Recognition of an ArnR1-like winged helix-turn-helix protein by a minibinder

The target was an ArnR1-like winged helix-turn-helix domain-containing protein from Candidatus Bathyarchaeota, possibly represented here by a single domain. Its binding site comprised two helical segments, the loop between them and a neighboring pair of strands.

Target sequence: MTSNSIGMAKFNSHELQFALLKHEKNQIKGQRRGRLDIIAEILLFCEQQKTKTSIMYNTNLNYGQLKVHMDSLISQGLLVKKQNKYLTTDKGYRFLELFAQLNDLLDKY

The starting design, a minibinder of 83 residues, was the first parent sequence: MLDKIKELLKTLSKDQLVKFGKALFAFFDDDADAEDFDLEAFKSIDDAIDFLAKQALREAKYQGISDEDLLEEIKNAAKEVKQ

In silico complex, binder last:
């Protein structure tokens, strides 16, 4: 099978938000969040600059859990720290697009 | 122990709570950026107090810090911010 880049179809922001919100609603059933789910929550929340306090509060993570994820996301270039606030990078948005596509494939049936 | 920590934090002013939050996270993280505790992230002061008390207990358990050592640090930090 030849590898084709069929063009850079952008996953529109509306579909991304809807898919991620649907996934978050399923989390209310008490199911444990996976690592990728936590990463997506952080990256989506940080579409606008956020403090570490607000990220911690929004994700319901303790300090140590958040630190592990934040250090990893910054090291991998998915998140950037500027003046004690955190912002999702272009690479972070790419992750969110792929994550939303995976969820769409899994959640349809 | 949660109620004990919360009652102690209720004695702090808003400015003291901000300083306390910063000191608490610096205690948990030797390499911490000394970020200010963002009190505006919460709907109320009671929510912020509840959050800090729960964070203290959850993080101490995560790091293997005894209840005794945690309480000592909380009392020291509270005393320091009141000065």
């Amino acid at each position: 099978m030849t590898s084709n880049s069929i063009g850079m179809a952008k996953f529109n922001s509306h579909e991304l938000q809807f898919a991620l919100l649907k996934h978050e609603k399923n989390q209310i059933k008490g199911q444990r969040r996976g690592r990728l789910d936590i990463i997506a929550e952080i990256l989506l929340f940080c579409e606008q600059q956020k403090t570490k306090t607000s990220i911690m509060y929004n994700t319901n993570l303790n300090y140590g859990q958040l630190k592990v994820h934040m250090d990893s996301l910054i090291s991998q270039g998915l998140l950037v720290k500027k003046q004690n606030k955190y912002l999702t990078t272009d690479k972070g948005y790419r992750f969110l697009e792929l994550f939303a596509q995976l969820n769409d494939l899994l959640d349809k049936y | 122990m949660l109620d004990k920590i919360k009652e102690l934090l209720k004695t702090l002013s808003k400015d003291q709570l901000v300083k306390f939050g910063k000191a608490l996270f610096a205690f948990f993280d030797d390499d911490a950026d000394a970020e200010d505790f963002d009190l505006e992230a919460f709907k109320s002061i009671d929510d912020a107090i509840d959050f800090l008390a729960k964070q203290a207990l959850r993080e101490a358990k995560y790091q293997g810090i005894s209840d005794e050592d945690l309480l000592e640090e909380i009392k020291n930090a509270a005393k320091e911010v009141k000065q």

All structures and outcomes described here were model predictions, not experimental results. Each trial was compared with the parent sequence, meaning the best design up to that point.

The target presented nonpolar surface at M56, Y57 and Y63, polar groups at T51, T53, N60 and N62, and positive charge at K52, K67 and K81. The binder met it with its second and third helices and the long, acidic loop joining them.

The first trial combined Y62N and E73K. Binder Y62, in the third helix, lay against target G64, while E73 had no steady contact. The variant was predicted to underperform the parent sequence. The new asparagine only grazed target N62. Glycine leaves room for a ring to approach the backbone, and losing that cover may have mattered, although E73K could also have contributed.

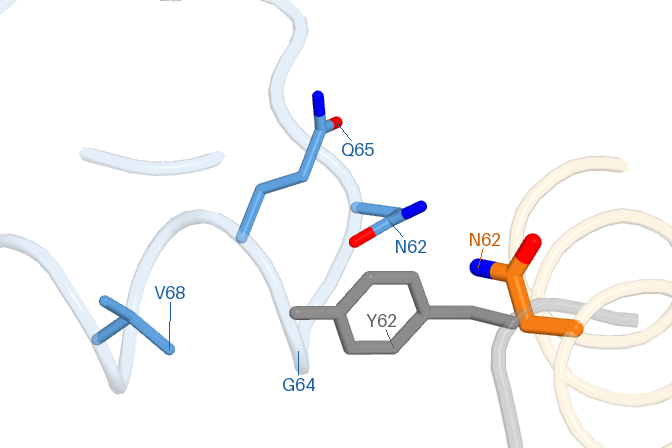
Binder Y62N near target N62, G64 and Q65, with the old side chain gray, the new one orange and target residues blue. Only one of the repeated predictions is pictured each time, with dashes for its possible hydrogen bonds; the description keeps to bonds found in a majority of the models.

The second trial made R58K and E59S in the same helix. Binder R58 hydrogen-bonded to the backbone and side chain of target N60 and rested on N62, while E59 bonded to N62 and the G64 backbone and lay against Y63. Following these substitutions, predicted binding was greatly reduced. No reliable bound arrangement emerged, perhaps because neighboring polar contacts had been disturbed together.

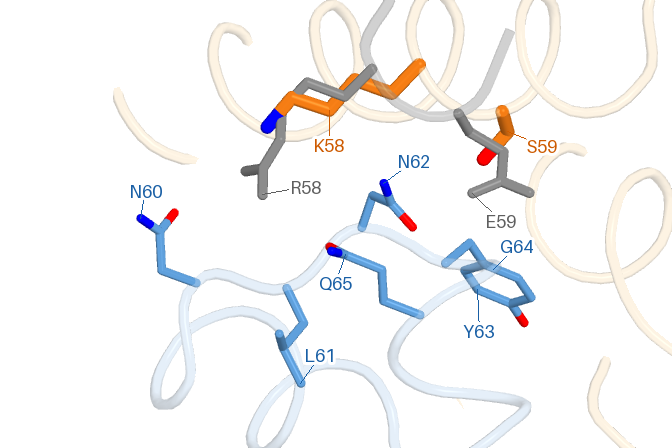
Binder R58K and E59S beside target N60 through Q65.

The third trial paired E59S with F28M, replacing a second-helix ring that only brushed target Y63. The predicted effect was strongly unfavorable. Again the binder could not be placed with confidence. Serine 59 was common to this trial and the preceding one, but neither isolated it.

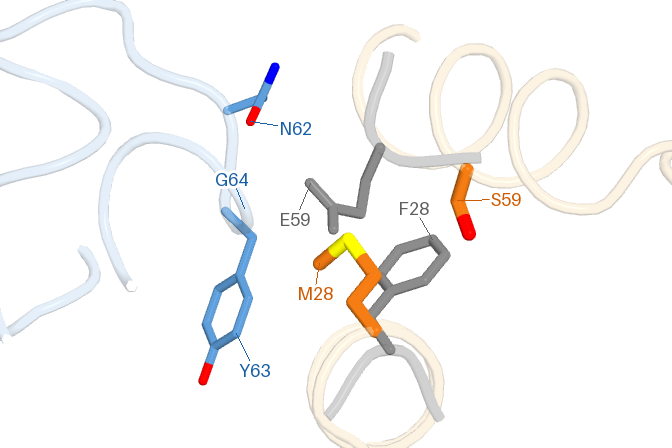
Binder E59S and F28M with target N62, Y63 and G64.

The fourth trial joined E59P to E35D. Binder E35, in the loop, formed salt bridges with target K52 and K81, hydrogen-bonded to Y86 and touched N84. The variant was predicted to engage the target less tightly than the parent sequence. D35 retained contact only with N84, P59 had no steady partner, and R58 lost its bonds to N60. Aspartate was probably too short to reach the lysines, and proline, lacking an amide hydrogen, may have distorted the helix.

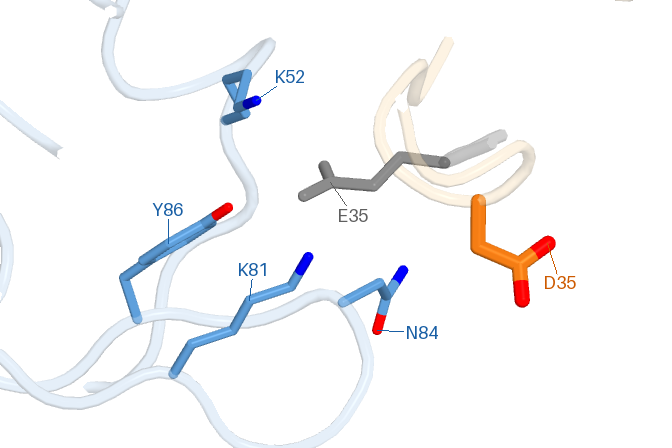
Binder E35D among target K52, K81, N84 and Y86.

The fifth trial combined R58K, at the contact with target N60 and N62, with E40A, at a loop position without a steady partner. The variant fell far short of the parent sequence in predicted binding. K58 still reached both asparagines but missed the N60 backbone. Arginine's broad guanidinium group may have suited this loop better, though the change in contacts seemed small for so large an effect.

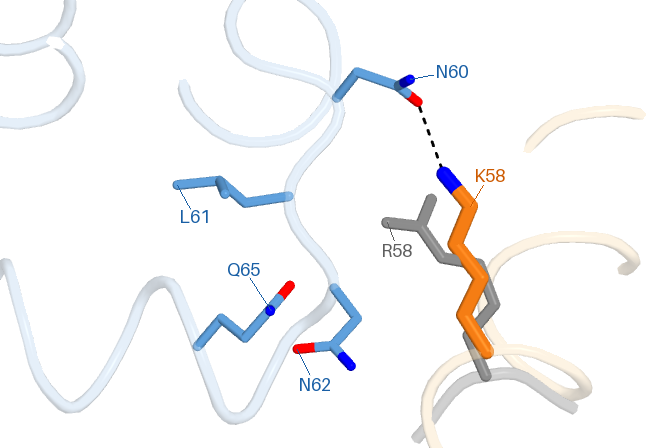
Binder R58K facing target N60, L61, N62 and Q65.

The sixth trial introduced F28W and A32G, where both original residues barely reached target Y63. Following the pair, modelled binding was reduced. W28 did settle against Y63, and R58 gained a bond to Q65, but E59 lost its bond to target N62 and binder Y62 left G64. The larger ring may have displaced the third helix, or glycine may have loosened the loop.

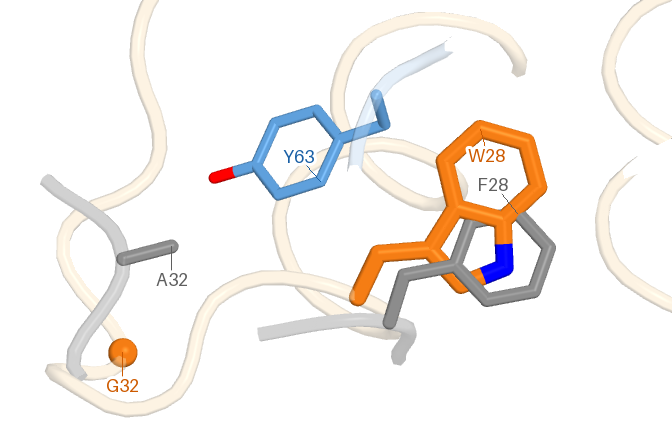
Binder F28W and A32G beside target Y63.

The seventh trial made L57V, E59S and Q63F in the third helix. Of the original residues, only E59 had steady contacts, with target N62, Y63 and G64. The predicted effect was favorable, and all three substitutions entered the parent sequence. S59 bonded to the backbone of target Y63, binder F63 covered G64, and V57 made no steady contact. Binder L24 and F28 now lay against Y63, which D29 had left. A small residue at 59 with a new ring one turn away may have allowed a closer fit. Serine was evidently acceptable in this setting, though no single substitution could take the credit.

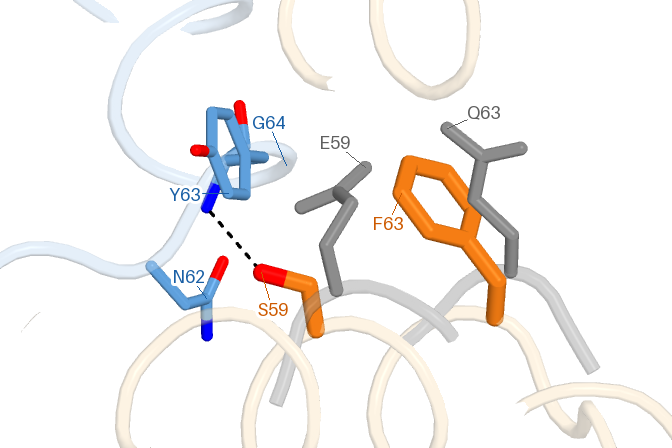
Binder E59S and Q63F with target N62, Y63 and G64.

The eighth trial combined L24S and D38T. Binder L24 rested on target Y63, while D38 in the loop touched T51 and T53, bonding to T51 and, through the backbone, to T53. The variant was expected to bind far less tightly than the parent sequence. S24 scarcely reached Y63, and T38 kept only the backbone bond. Losses of nonpolar cover and of a carboxylate acceptor were both plausible causes.

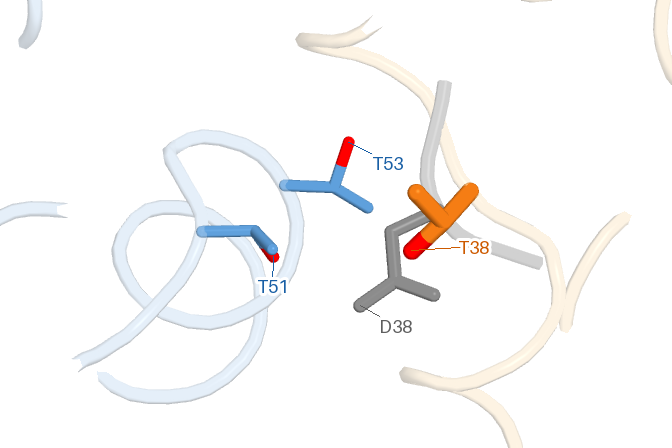
Binder D38T beside target T51 and T53.

The ninth trial made D29Y, K43H and R58H. In the parent sequence, D29 now formed a salt bridge with target K52, K43 skimmed Y57, and R58 still held N60 and N62. The variant was predicted to perform far below its parent. No dependable complex was obtained. Tyrosine removed a charge complementary to the target's lysines, and histidine lacked arginine's reach, either of which might have been responsible.

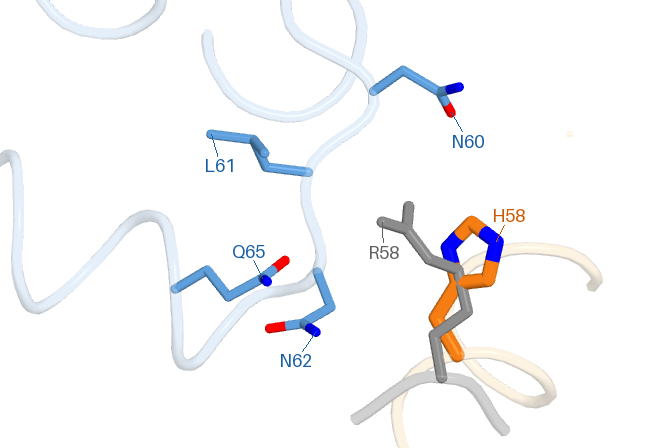
Binder R58H near target N60, L61, N62 and Q65.

The tenth trial combined D38M and R58N, altering the residues bonded to target T51 and N60, respectively. Afterward, predicted binding was sharply reduced. The binding geometry was too uncertain to assign contacts. Methionine is a poor hydrogen-bond partner and asparagine is much shorter than arginine, so separate parts of the interface may have weakened at once.

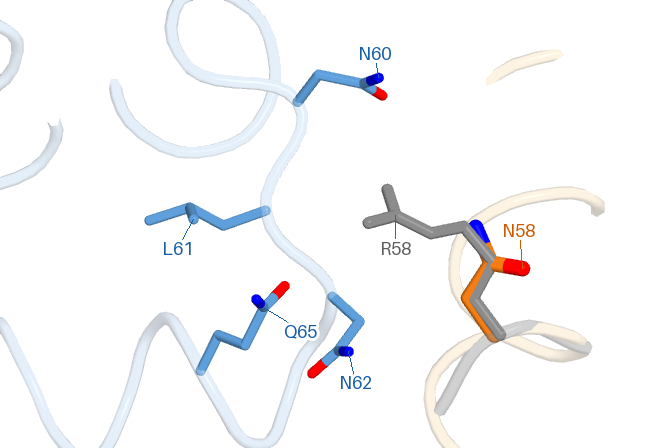
Binder R58N laid onto the earlier design's pose, with target N60, L61, N62 and Q65.

The eleventh trial paired R58K, opposite target N60, with E35K, whose glutamate lay among target K52, N84 and Y86. The computed effect was strongly unfavorable. K35 touched only N84, and binder K54 and Q55 lost their bonds to N60. K58 reproduced arginine's contacts this time, so a missing backbone bond could not explain every result with lysine. A positive charge facing the target's lysines was a likely liability.

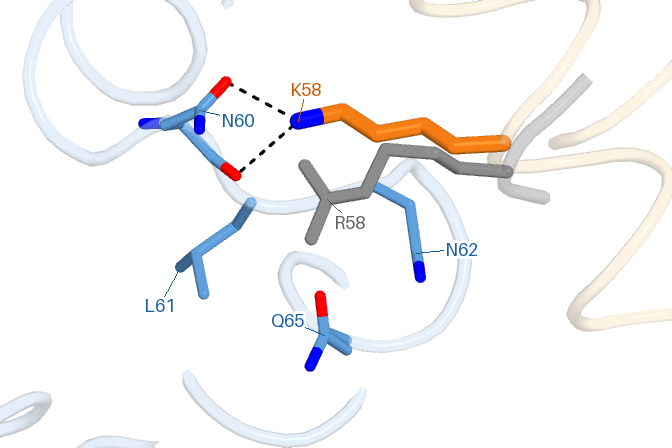
Binder R58K with target N60, L61, N62 and Q65.

The twelfth trial made L52F and K54I in the third helix. Binder L52 only grazed target Y63, and K54 hydrogen-bonded to N60. The variant was predicted to engage the target much less tightly than the parent sequence. Neither new residue made steady contact, and binder F25 and E35 came away from target K52. These distant losses suggested that the bulkier phenylalanine might have altered the binder's own packing.

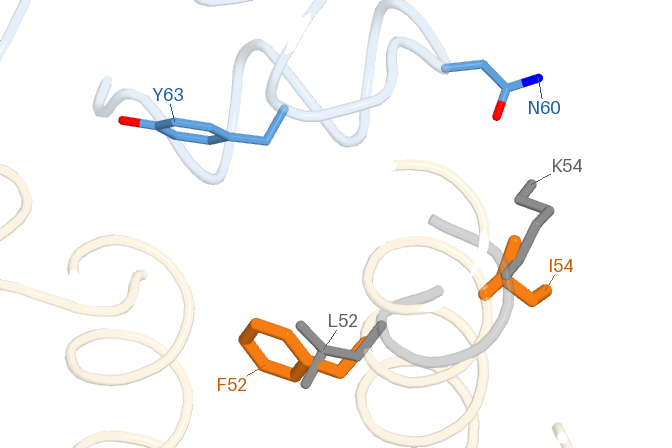
Binder K54I and L52F with target N60 and Y63.

The thirteenth trial combined F25Q, D31E and K54N. Binder F25 touched target K52, T53 and Y63, D31 had no steady partner, and K54 bonded to N60. The variant was predicted to perform like the parent sequence, which was retained. Q25 kept contact with Y63, while E31 and N54 had no steady partners. D29 switched its salt bridge to K67, and E35 paired with K52. The ring at 25 and the bond from 54 thus appeared dispensable, at least alongside these rearrangements.

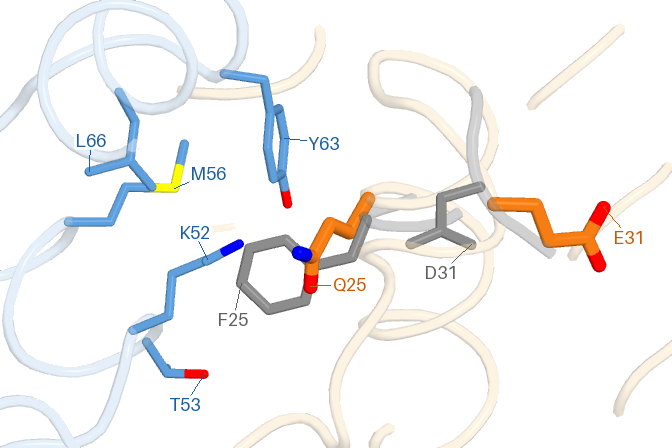
Binder F25Q and D31E near target K52, T53, M56, Y63 and L66.

The fourteenth trial introduced L24W and D29S, replacing the leucine against target Y63 and the aspartate paired with K52. Following these substitutions, expected binding dropped steeply. The model found no convincing placement. Tryptophan may have crowded Y63, while serine, like tyrosine earlier, removed the negative charge at 29.

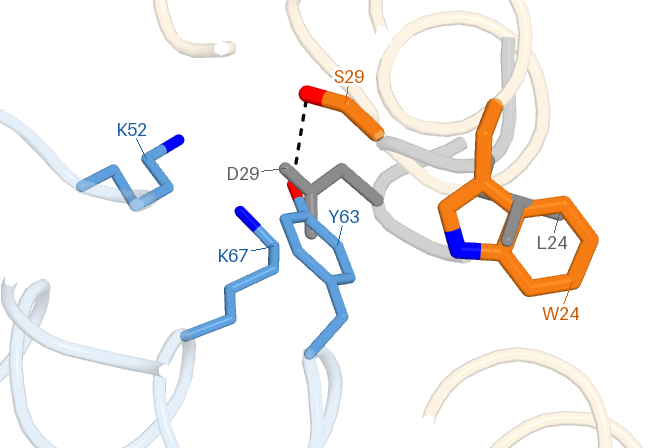
Binder D29S and L24W with target K52, Y63 and K67.

The fifteenth trial combined E35N and F51E. Binder E35 lay among target K52, N84 and Y86, and F51, in the third helix, covered M56 and Y57. The predicted effect was markedly unfavorable. N35 contacted only N84, as aspartate and lysine had, and E51 kept Y57 but lost M56. Position 35 seemed to need both length and negative charge, while a carboxylate at 51 probably suited the nonpolar patch poorly.

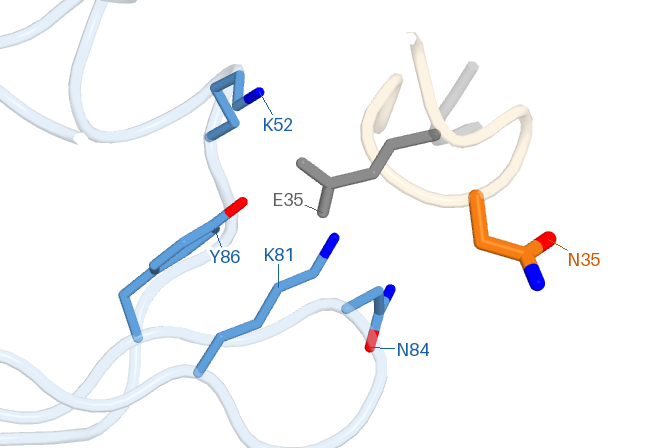
Binder E35N among target K52, K81, N84 and Y86.

The sixteenth trial made D30P and D36E in the loop. D30 had no steady contact, and D36 barely reached target T53. The variant was predicted to bind more tightly, and it became the parent sequence. E36 lay against target N84, D29 moved from K52 to K67, and E35 formed a salt bridge with K52. P30 had no steady partner but may have stiffened the loop, while the longer glutamate extended its reach. Similar salt bridges had appeared without benefit in the thirteenth trial, so they were unlikely to be the whole explanation.

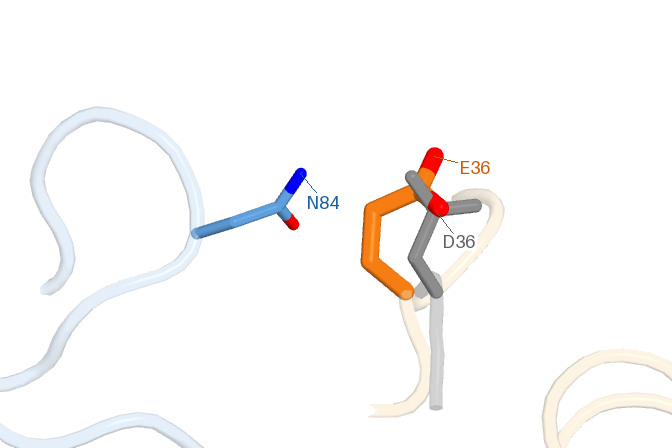
Binder D36E beside target N84.

The seventeenth trial paired F37Y and R58E. Binder F37 rested on target T53, and R58 bonded to the N60 backbone and lay against N62. The variant was predicted to underperform the new parent by a wide margin. Y37 preserved the T53 contact, but E58 only skimmed N62, and D29 left K67. Glutamate cannot donate a hydrogen bond to a backbone carbonyl, which probably accounted for part of the loss.

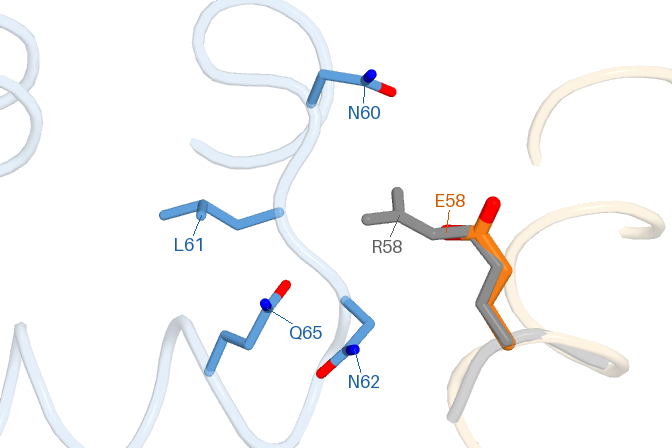
Binder R58E facing target N60, L61, N62 and Q65.

The eighteenth trial combined R58E, at that same contact, with K61A, whose lysine had no steady partner. Modelled binding was greatly reduced. E58 again barely reached N62, Q55 lost its bond to N60, and binder D47 left target Y57. A similar result with a different companion substitution strengthened the case against glutamate at 58.

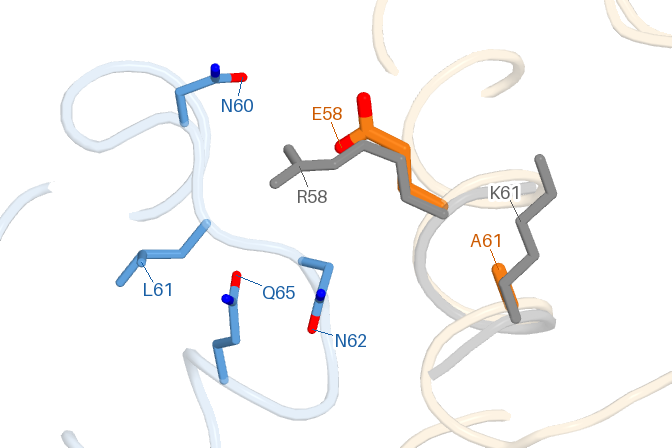
Binder R58E and K61A near target N60, L61, N62 and Q65.

The nineteenth trial joined R58E to A41I, replacing a loop alanine that touched target T53 and S54. The predicted effect was unfavorable. I41 extended its contacts to Y57, but E58 remained nearly detached and D38 lost its bonds to T51 and T53. The decline was smaller than in the other R58E trials, so isoleucine may have partly compensated, although it was never examined alone.

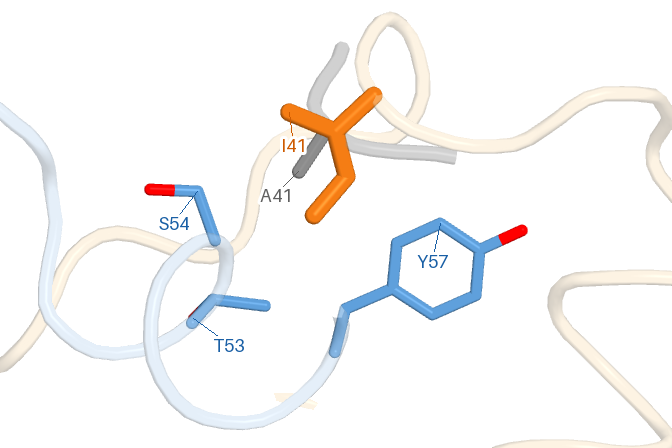
Binder A41I with target T53, S54 and Y57.

The best design overall came from the sixteenth trial and carried D30P, D36E, L57V, E59S and Q63F. Its interface was modelled with confidence, and it was predicted to bind far better than the starting design.

Final sequence: MLDKIKELLKTLSKDQLVKFGKALFAFFDPDADAEEFDLEAFKSIDDAIDFLAKQAVRSAKYFGISDEDLLEEIKNAAKEVKQ

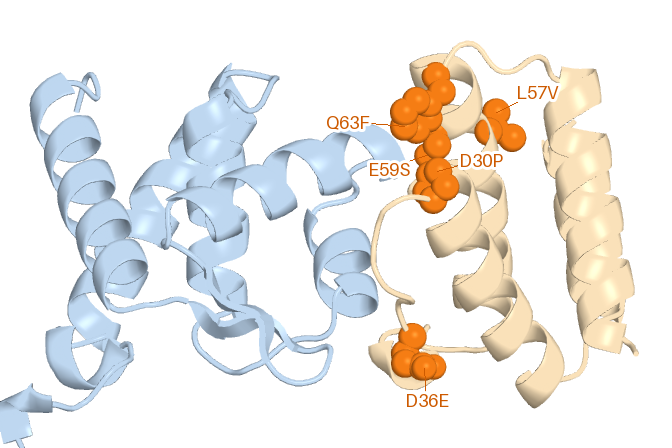
The final complex, with the target pale blue, the binder pale orange and side chains that differ from the start as orange spheres.

Taken together, the predictions favored an acidic loop facing the target's lysines and threonines. Binder D29 paired with K67, E35 had the length to reach K52, K81 and Y86, and D38 bonded to T51 and T53, with P30 and E36 favored as a pair. Nonpolar contact came from binder L24, F25 and F28 around target Y63, F37 and F42 on T53, F51 over M56 and Y57, and Y62 and F63 over G64, although position 25 tolerated glutamine in one combination. The target's N60 loop was best met by arginine at 58, supported by Q55, while a small serine at 59 served in the company of V57 and F63.

The predictions disfavored every variant that replaced R58, removed the charge at 29 or 38, or shortened or reversed the charge of E35. Variants with proline at 59, glutamate at 51 or added bulk at 24, 28 or 52 also fared worse. Because substitutions were always made in groups, these preferences were firmest where they recurred, above all at positions 35 and 58.